The surface that this antibody Fv covers on its target, a bacterial Schlafen AlbA-2 domain-containing protein, consists of a strand near the N terminus and the strands and loops around it. It mixes aliphatic and aromatic side chains with charged groups and exposed backbone. All structures and binding outcomes here are computed predictions, not experimental measurements.

Target sequence: MKSETNRIEYKQQLINDLEKEAVAFLNYHEGGIIYIGINKTGKVVGVSDTDGDMLKIKDRLKNNIMPSCTGLFDVAVENLESKDLIKITLASGTEKPY

Starting sequences: VH: QITLKESGPTLVKPTQTLTLTCTFSGFGGDLLLSAISWIRQPPGKALEWLASIYFISGNRNNPSLKSRLTVTKDTSKNQVVLTMTNMDPVDTATYYCARLKYVDGGFWVIDVWGQGTLVTVSS VL: DIQMTQSPSSLSTSVGDRVTITCRASQGIDNVLAWYQQKPGKAPKLLIYAASTLQSGVASRFSGSGSGTDFTFTISSLQPEDVATYFCQQYYRNPWTFGQGTKLEIK

Modelled complex:
């Protein structure tokens, strides 16, 4: 998934509004990146259940966004400073609006 | 106190490669999560964004200059380096490095600028 | 690329006057716009981001408004220390682009 975006979001934890945030990136012309496990003051805090959160993220993005964004996102784990983060990469959507 | 300072040559001949170093301090927080931009201002003209480096995710270059720009970081020295190839007299400008601040919605804005350094490109 | 056009290019007015500078984007940029102040021989200083949010430590006489393509920067009561060039900048789309600037002077 290619990304030249200057739009990079930090979130401390998986939130109830994930789909709303993802839709903002899918409707945005450059897509974006969301890191989960980073607080707003720029500290890495990590994710305690990365496997569980990754499965939830994939399921929610696949099933809860209309039209389908399958093939427009990637979810990966990155280890930084001995803590695990989740990186969500979102492409610009091909069937705007979402 | 957040500071950034640009250093490098003030005179470059056409076709040469420009290398500018940004030395920064006082960023606070986790440096890996920091971001720095390079911006230039030709005499009497608008500011032009050149590139950003997000320490966690890498570079974003102005598409019009993408093939000419390389930005690297050395966090052990608190430095970011801009390399710009094939300089031309139209590249004469004051060059700034600047810190980026995270803004809600995933956007980043320039919040602290260095003093700038004038680079003249002439024969 | 999104072109940013400022108006006026220069302005001369009196201490205590209300100053208004406009910035127009060639495409919609939501509220993803910043205003900077640059005094002669100095680095630019961030005044306003997100079109209307005042940067910490910036005097309350500065304000911004607008969304989409049309944006306004206001100084409610001009002070002598406000003599500077003011720039808008969109940070909505790569490449980031700046207005050409408005030079503000005291009569």

Numbering runs sequentially along each chain. Binder residues are marked heavy or light, and all others belong to the target. At the start, heavy CDR-H3 lies along R7 to Y10, CDR-H1 meets the loop around G42, CDR-H2 covers N6, I8 and Y35, and light CDR-L3 reaches Y28 to E30. Each trial is compared with the parent sequence, the best design so far.

## Trial 1: heavy 33, 52 and 102

Three heavy changes, L to Y at position 33, S to D at position 52 and Y to F at position 102, give a design far inferior by the score. In the parent sequence, heavy L33 nestles among Y10, I38 and G42 to V44, heavy S52 grazes N6, and heavy Y102 hydrogen-bonds to E9. The variant cannot be placed reliably on the target, so its contacts are unknown and no single change can be blamed. None is kept.

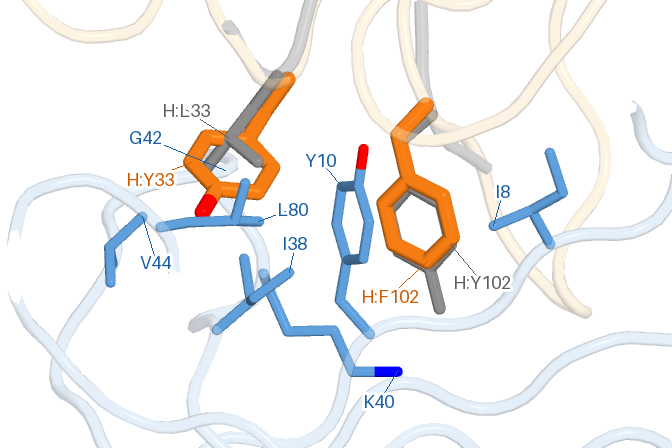
Heavy L to Y at position 33 and Y to F at position 102, old side chains gray and new ones orange, with target residues including Y10, I38 and V44 in blue. Here and below, any dashes link polar atoms that lie close in one sampled model; a bond that most other predictions lack is treated as absent in the text.

## Trial 2: heavy 30

Changing heavy D to S at position 30 is superior by the score. The aspartate makes a backbone hydrogen bond with G42 but holds its negative charge near E81. Serine rests against G42 and bonds to its backbone, probably gaining by removing the repulsion. Nearby, the backbone bond to Y10 passes from heavy L33 to heavy L32, and heavy I56 reaches I8. This becomes the parent sequence.

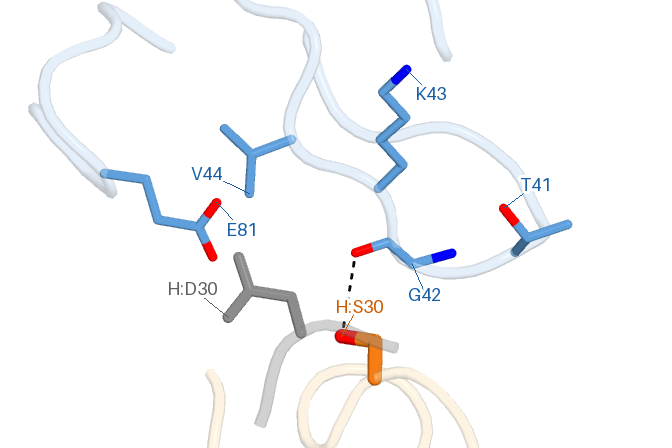
Heavy D to S at position 30, with target G42, V44 and E81.

## Trial 3: light 94

With light N to Y at position 94, the design is inferior by the score. The asparagine's backbone hydrogen bond to E30 disappears, and tyrosine settles against N6 while light W96 loses its contact there. The ring seems to displace a neighbour's contact at the cost of a bond. Asparagine stays.

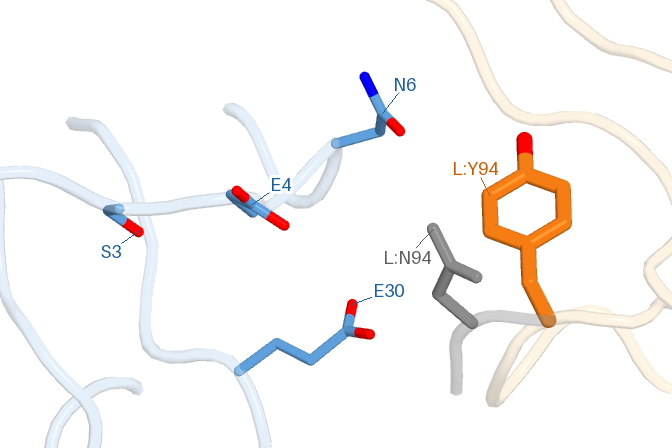
Light N to Y at position 94, with target E4, N6 and E30.

## Trial 4: light 93

Light R to W at position 93 is about level by the score. Arginine both lies against H29 and hydrogen-bonds to it, whereas tryptophan keeps only the packing. A salt bridge from heavy R60 to E4 also goes, suggesting that neither polar contact is essential. The change is not kept.

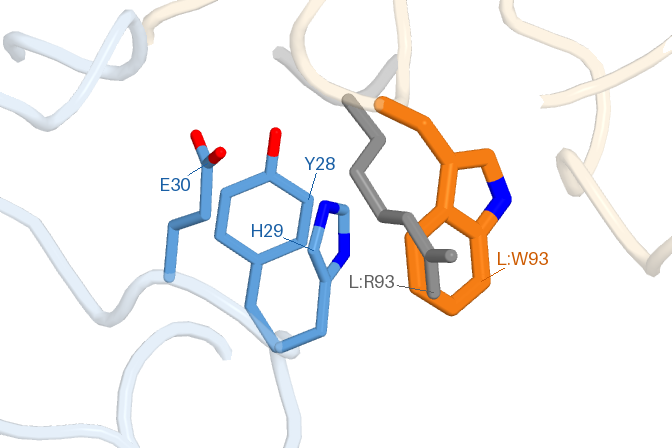
Light R to W at position 93, with target Y28, H29 and E30.

## Trial 5: heavy 30

By the score, heavy S to T at position 30 is inferior. Threonine gives up serine's hold on G42, instead touching V44 and bonding to E81. The bond to Y10 reverts to heavy L33, and heavy I56 leaves I8. The branched side chain may seat the loop less well, and serine stays.

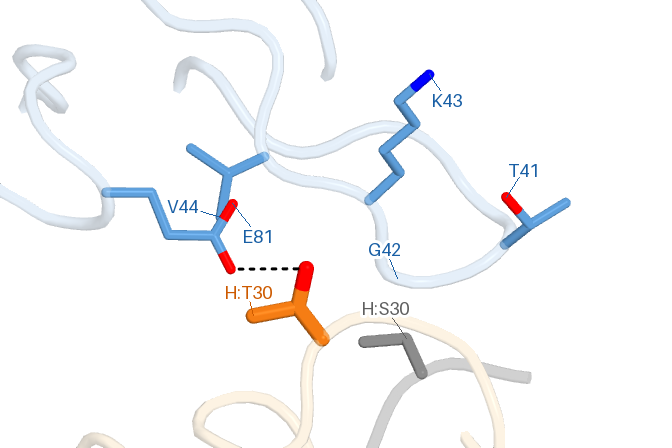
Heavy S to T at position 30, with target G42, V44 and E81.

## Trial 6: heavy 54

Heavy Y to D at position 54 is inferior by the score. Tyrosine covers I8 and hydrogen-bonds to both the backbone and side chain of N6. Aspartate loses those bonds and hardly reaches I8. A short, charged group is probably a poor partner for this hydrophobic residue, and the parent sequence stands.

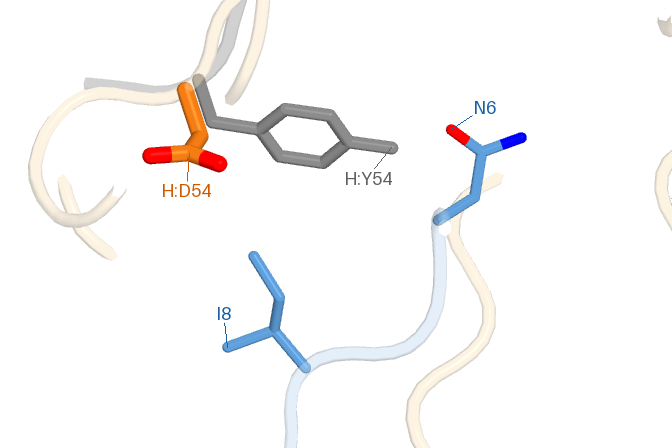
Heavy Y to D at position 54, with target N6 and I8.

## Trial 7: heavy 105

The variant with heavy G to Q at position 105 is inferior by the score. Both residues bond to R7 through their backbone, and the new side chain adds no contact. Elsewhere contacts are traded, with heavy Y102 losing its bond to the Y10 backbone. The loop may need glycine's flexibility, though the contacts do not settle this. Glycine is retained.

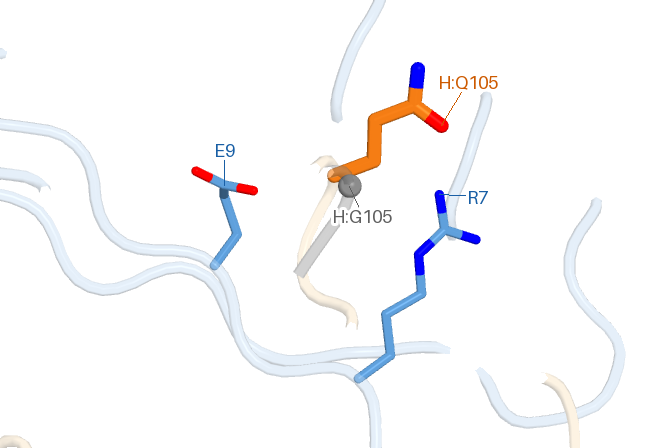
Heavy G to Q at position 105, with target R7 and E9.

## Trial 8: heavy 54

Changing heavy Y to T at position 54 proves inferior by the score. Threonine loses the N6 bonds and only brushes I8, much as aspartate does. Because threonine is neutral, lost reach looks a better shared explanation than charge. Tyrosine stays.

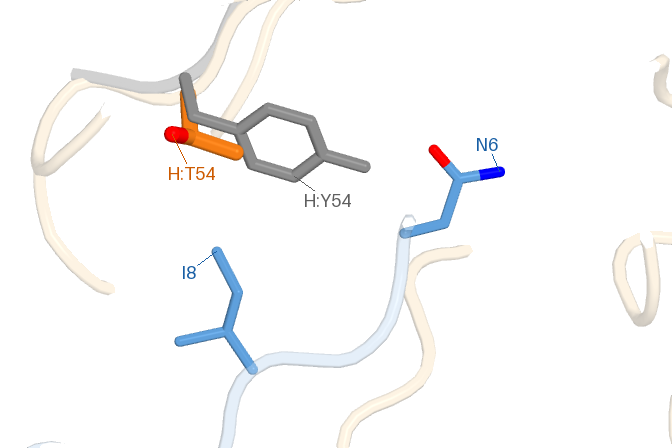
Heavy Y to T at position 54, with target N6 and I8.

## Trial 9: heavy 56

Heavy I to D at position 56 is inferior to the parent sequence by the score. Isoleucine fits a hydrophobic patch formed by I8, Y10 and Y35. Aspartate retains only Y35, adding a hydrogen bond to it, and brings a negative charge near E78 as the binder shifts position. Lost packing and repulsion probably both contribute. The change is dropped.

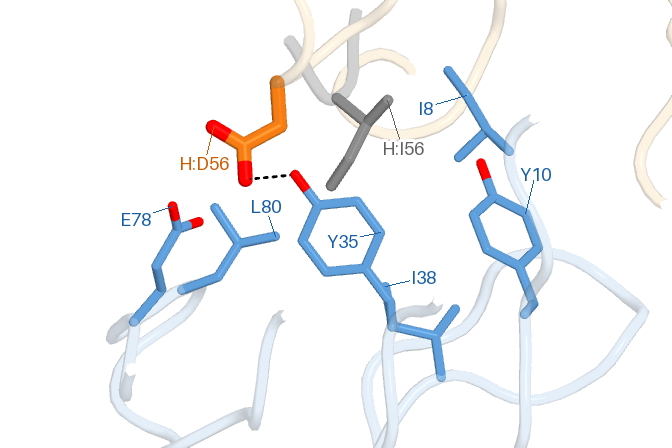
Heavy I to D at position 56, with target I8, Y10, Y35 and E78.

## Trial 10: heavy 32

Heavy L to M at position 32 leaves the design about unchanged by the score. Either side chain rests on L80, and the backbone bond to Y10 moves to heavy L33. This spot appears to tolerate a hydrophobic residue of similar size. Leucine is carried forward.

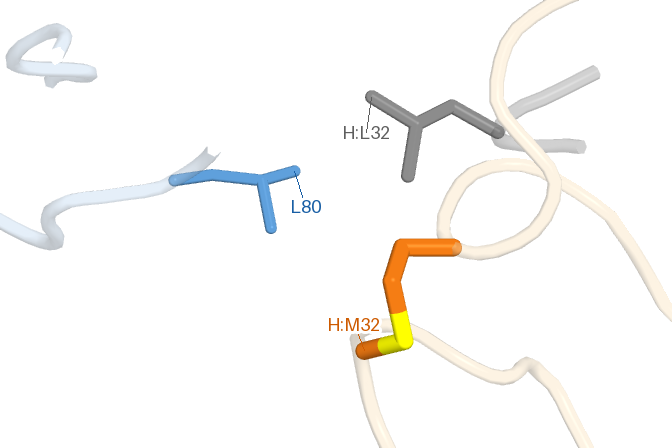
Heavy L to M at position 32 beside target L80, with the old binder laid onto the new pose.

## Trial 11: heavy 56

With heavy I to F at position 56, the result is inferior by the score. Phenylalanine keeps Y35 but extends toward E78, L80 and L85, leaving I8 and Y10. Aspartate loses the same partners, which suggests that covering them matters more than hydrophobic bulk alone. Isoleucine stays.

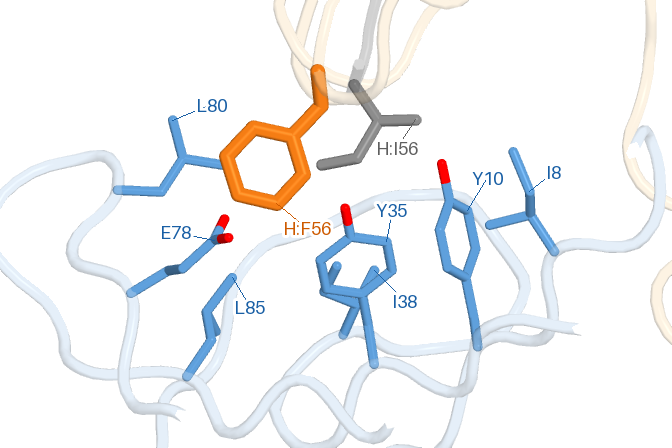
Heavy I to F at position 56, with target I8, Y10, Y35, L80 and L85.

## Trial 12: heavy 54

Heavy Y to F at position 54 comes out inferior by the score. The ring still covers I8, but without the hydroxyl the N6 bonds vanish. That points to a role for the hydroxyl in this parent sequence, although contacts along heavy CDR-H1 also rearrange. Tyrosine is retained.

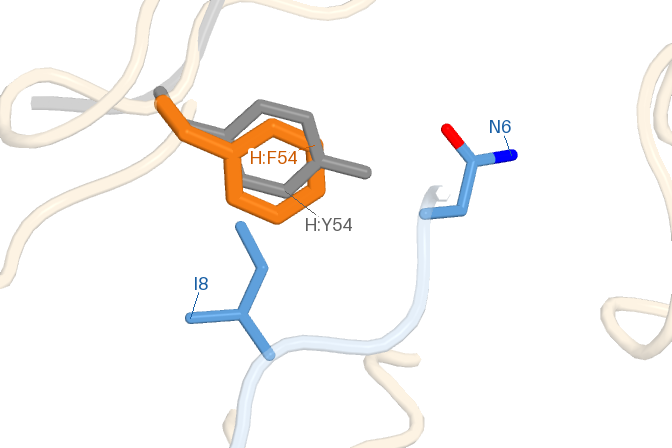
Heavy Y to F at position 54, with target N6 and I8.

## Trial 13: light 93

Light R to K at position 93 is roughly equivalent by the score. Lysine lacks arginine's hydrogen bond to H29 but lies along both H29 and E30. As with tryptophan, contact with H29 seems to be enough. The parent sequence keeps arginine.

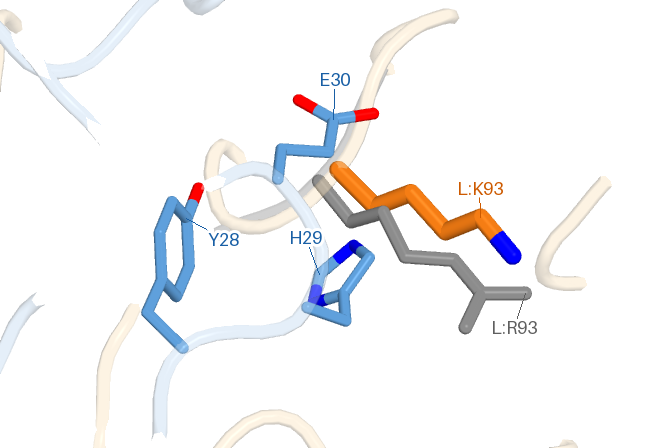
Light R to K at position 93, with target Y28, H29 and E30.

## Trial 14: light 94

Changing light N to Q at position 94 leaves the design about even by the score. Glutamine preserves the backbone bond to E30, adds hydrogen bonds to E30 and the E4 backbone, and touches N6. These extra contacts bring no clear gain, perhaps because they replace bonds to water. Asparagine stays.

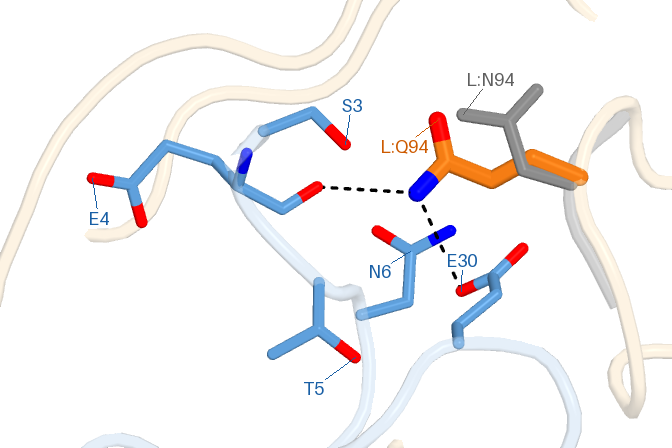
Light N to Q at position 94, with target E4, N6 and E30.

## Trial 15: heavy 57, 59 and 102

Three heavy changes, S to D at position 57, N to P at position 59 and Y to H at position 102, give a design far superior by the score. Heavy Y102 contacts E9, Y10 and K40, whereas the smaller histidine stays against Y10 and hydrogen-bonds to the I8 backbone. Heavy W108 meanwhile loses its own bond to that backbone and its contact with Y10.

Heavy D57, like the serine before it, only skims I8 and Y35, but it also approaches I33 and the positive K87. Heavy position 59 scarcely meets E4 either way, though proline might stiffen the loop. Any of these effects could contribute, and the trial does not separate them. All three changes enter the parent sequence.

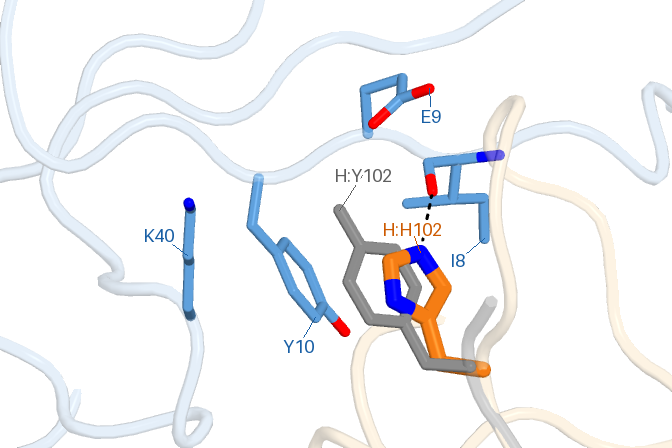
Heavy Y to H at position 102, with target I8, E9, Y10 and K40.

## Trial 16: heavy 54

By the score, heavy Y to N at position 54 is inferior. In this parent sequence tyrosine covers I8 without bonding to N6. Asparagine makes only slight contact with I8, and heavy I56 loses its contact there too, so the ring's packing appears valuable in itself. Tyrosine stays.

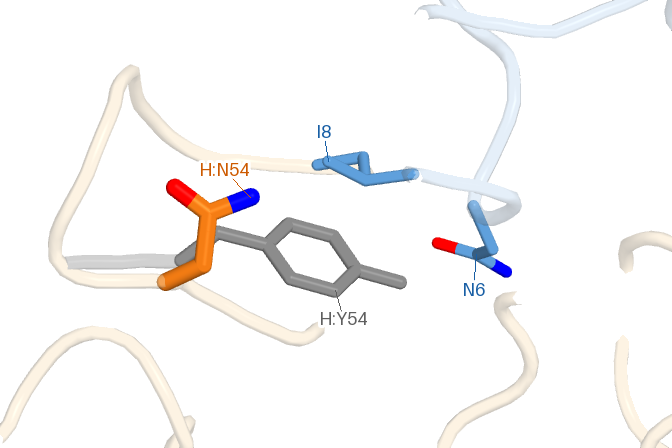
Heavy Y to N at position 54, with target N6 and I8.

## Trial 17: heavy 108

Heavy W to F at position 108 is superior by the score. Tryptophan now touches only I8, while phenylalanine lies against both I8 and Y10. With heavy H102 bonding to the I8 backbone, the indole's hydrogen-bond donor may be unnecessary and a smaller ring may fit better. Heavy L32 also reaches I38, and heavy I56 gains a backbone bond to Y35. The change is kept.

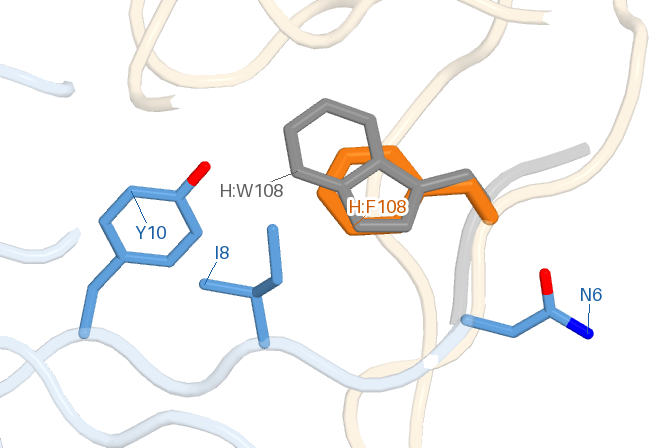
Heavy W to F at position 108, with target N6, I8 and Y10.

## The resulting design

Best sequences overall: VH: QITLKESGPTLVKPTQTLTLTCTFSGFGGSLLLSAISWIRQPPGKALEWLASIYFIDGPRNNPSLKSRLTVTKDTSKNQVVLTMTNMDPVDTATYYCARLKHVDGGFFVIDVWGQGTLVTVSS VL: DIQMTQSPSSLSTSVGDRVTITCRASQGIDNVLAWYQQKPGKAPKLLIYAASTLQSGVASRFSGSGSGTDFTFTISSLQPEDVATYFCQQYYRNPWTFGQGTKLEIK

This design differs from the start by heavy S30, D57, P59, H102 and F108, and is far superior to it by the score. Its interface is predicted with confidence and includes a salt bridge from heavy D57 to K87.

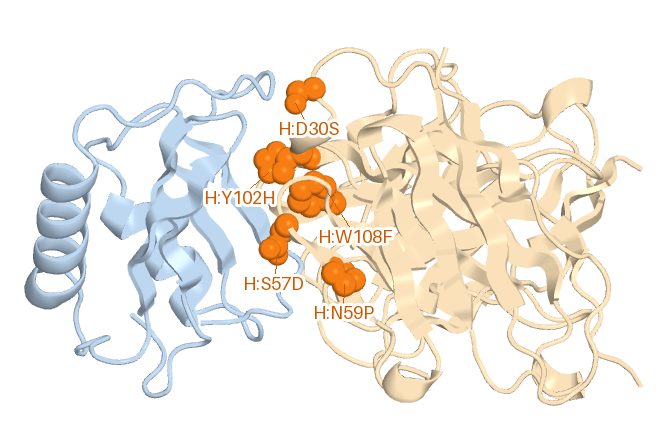
The whole final complex, target pale blue and binder pale orange, with side chains that differ from the start as orange spheres.

## What the target wants

The predictions favor closely fitted hydrophobic cover over I8, Y10 and Y35: tyrosine at heavy 54, isoleucine at heavy 56 and, alongside heavy H102, phenylalanine at heavy 108. Heavy L32 and L33 extend that cover toward L80 and G42. Heavy G105, G106 and H102 hydrogen-bond along the R7 to E9 strand, while heavy F107 lies against R7 and Y28.

At the edges, they favor a small, neutral serine at heavy 30. Heavy D57, P59 and H102 are supported only as a group. Light 93 accepts arginine, lysine or tryptophan against H29, and light 94 accepts either amide side chain.

The predictions disfavor acidic residues near E78 or E81, a branched residue at heavy 30, shorter or hydroxyl-free residues at heavy 54, glutamine at heavy 105, and aromatic bulk at heavy 56 or light 94.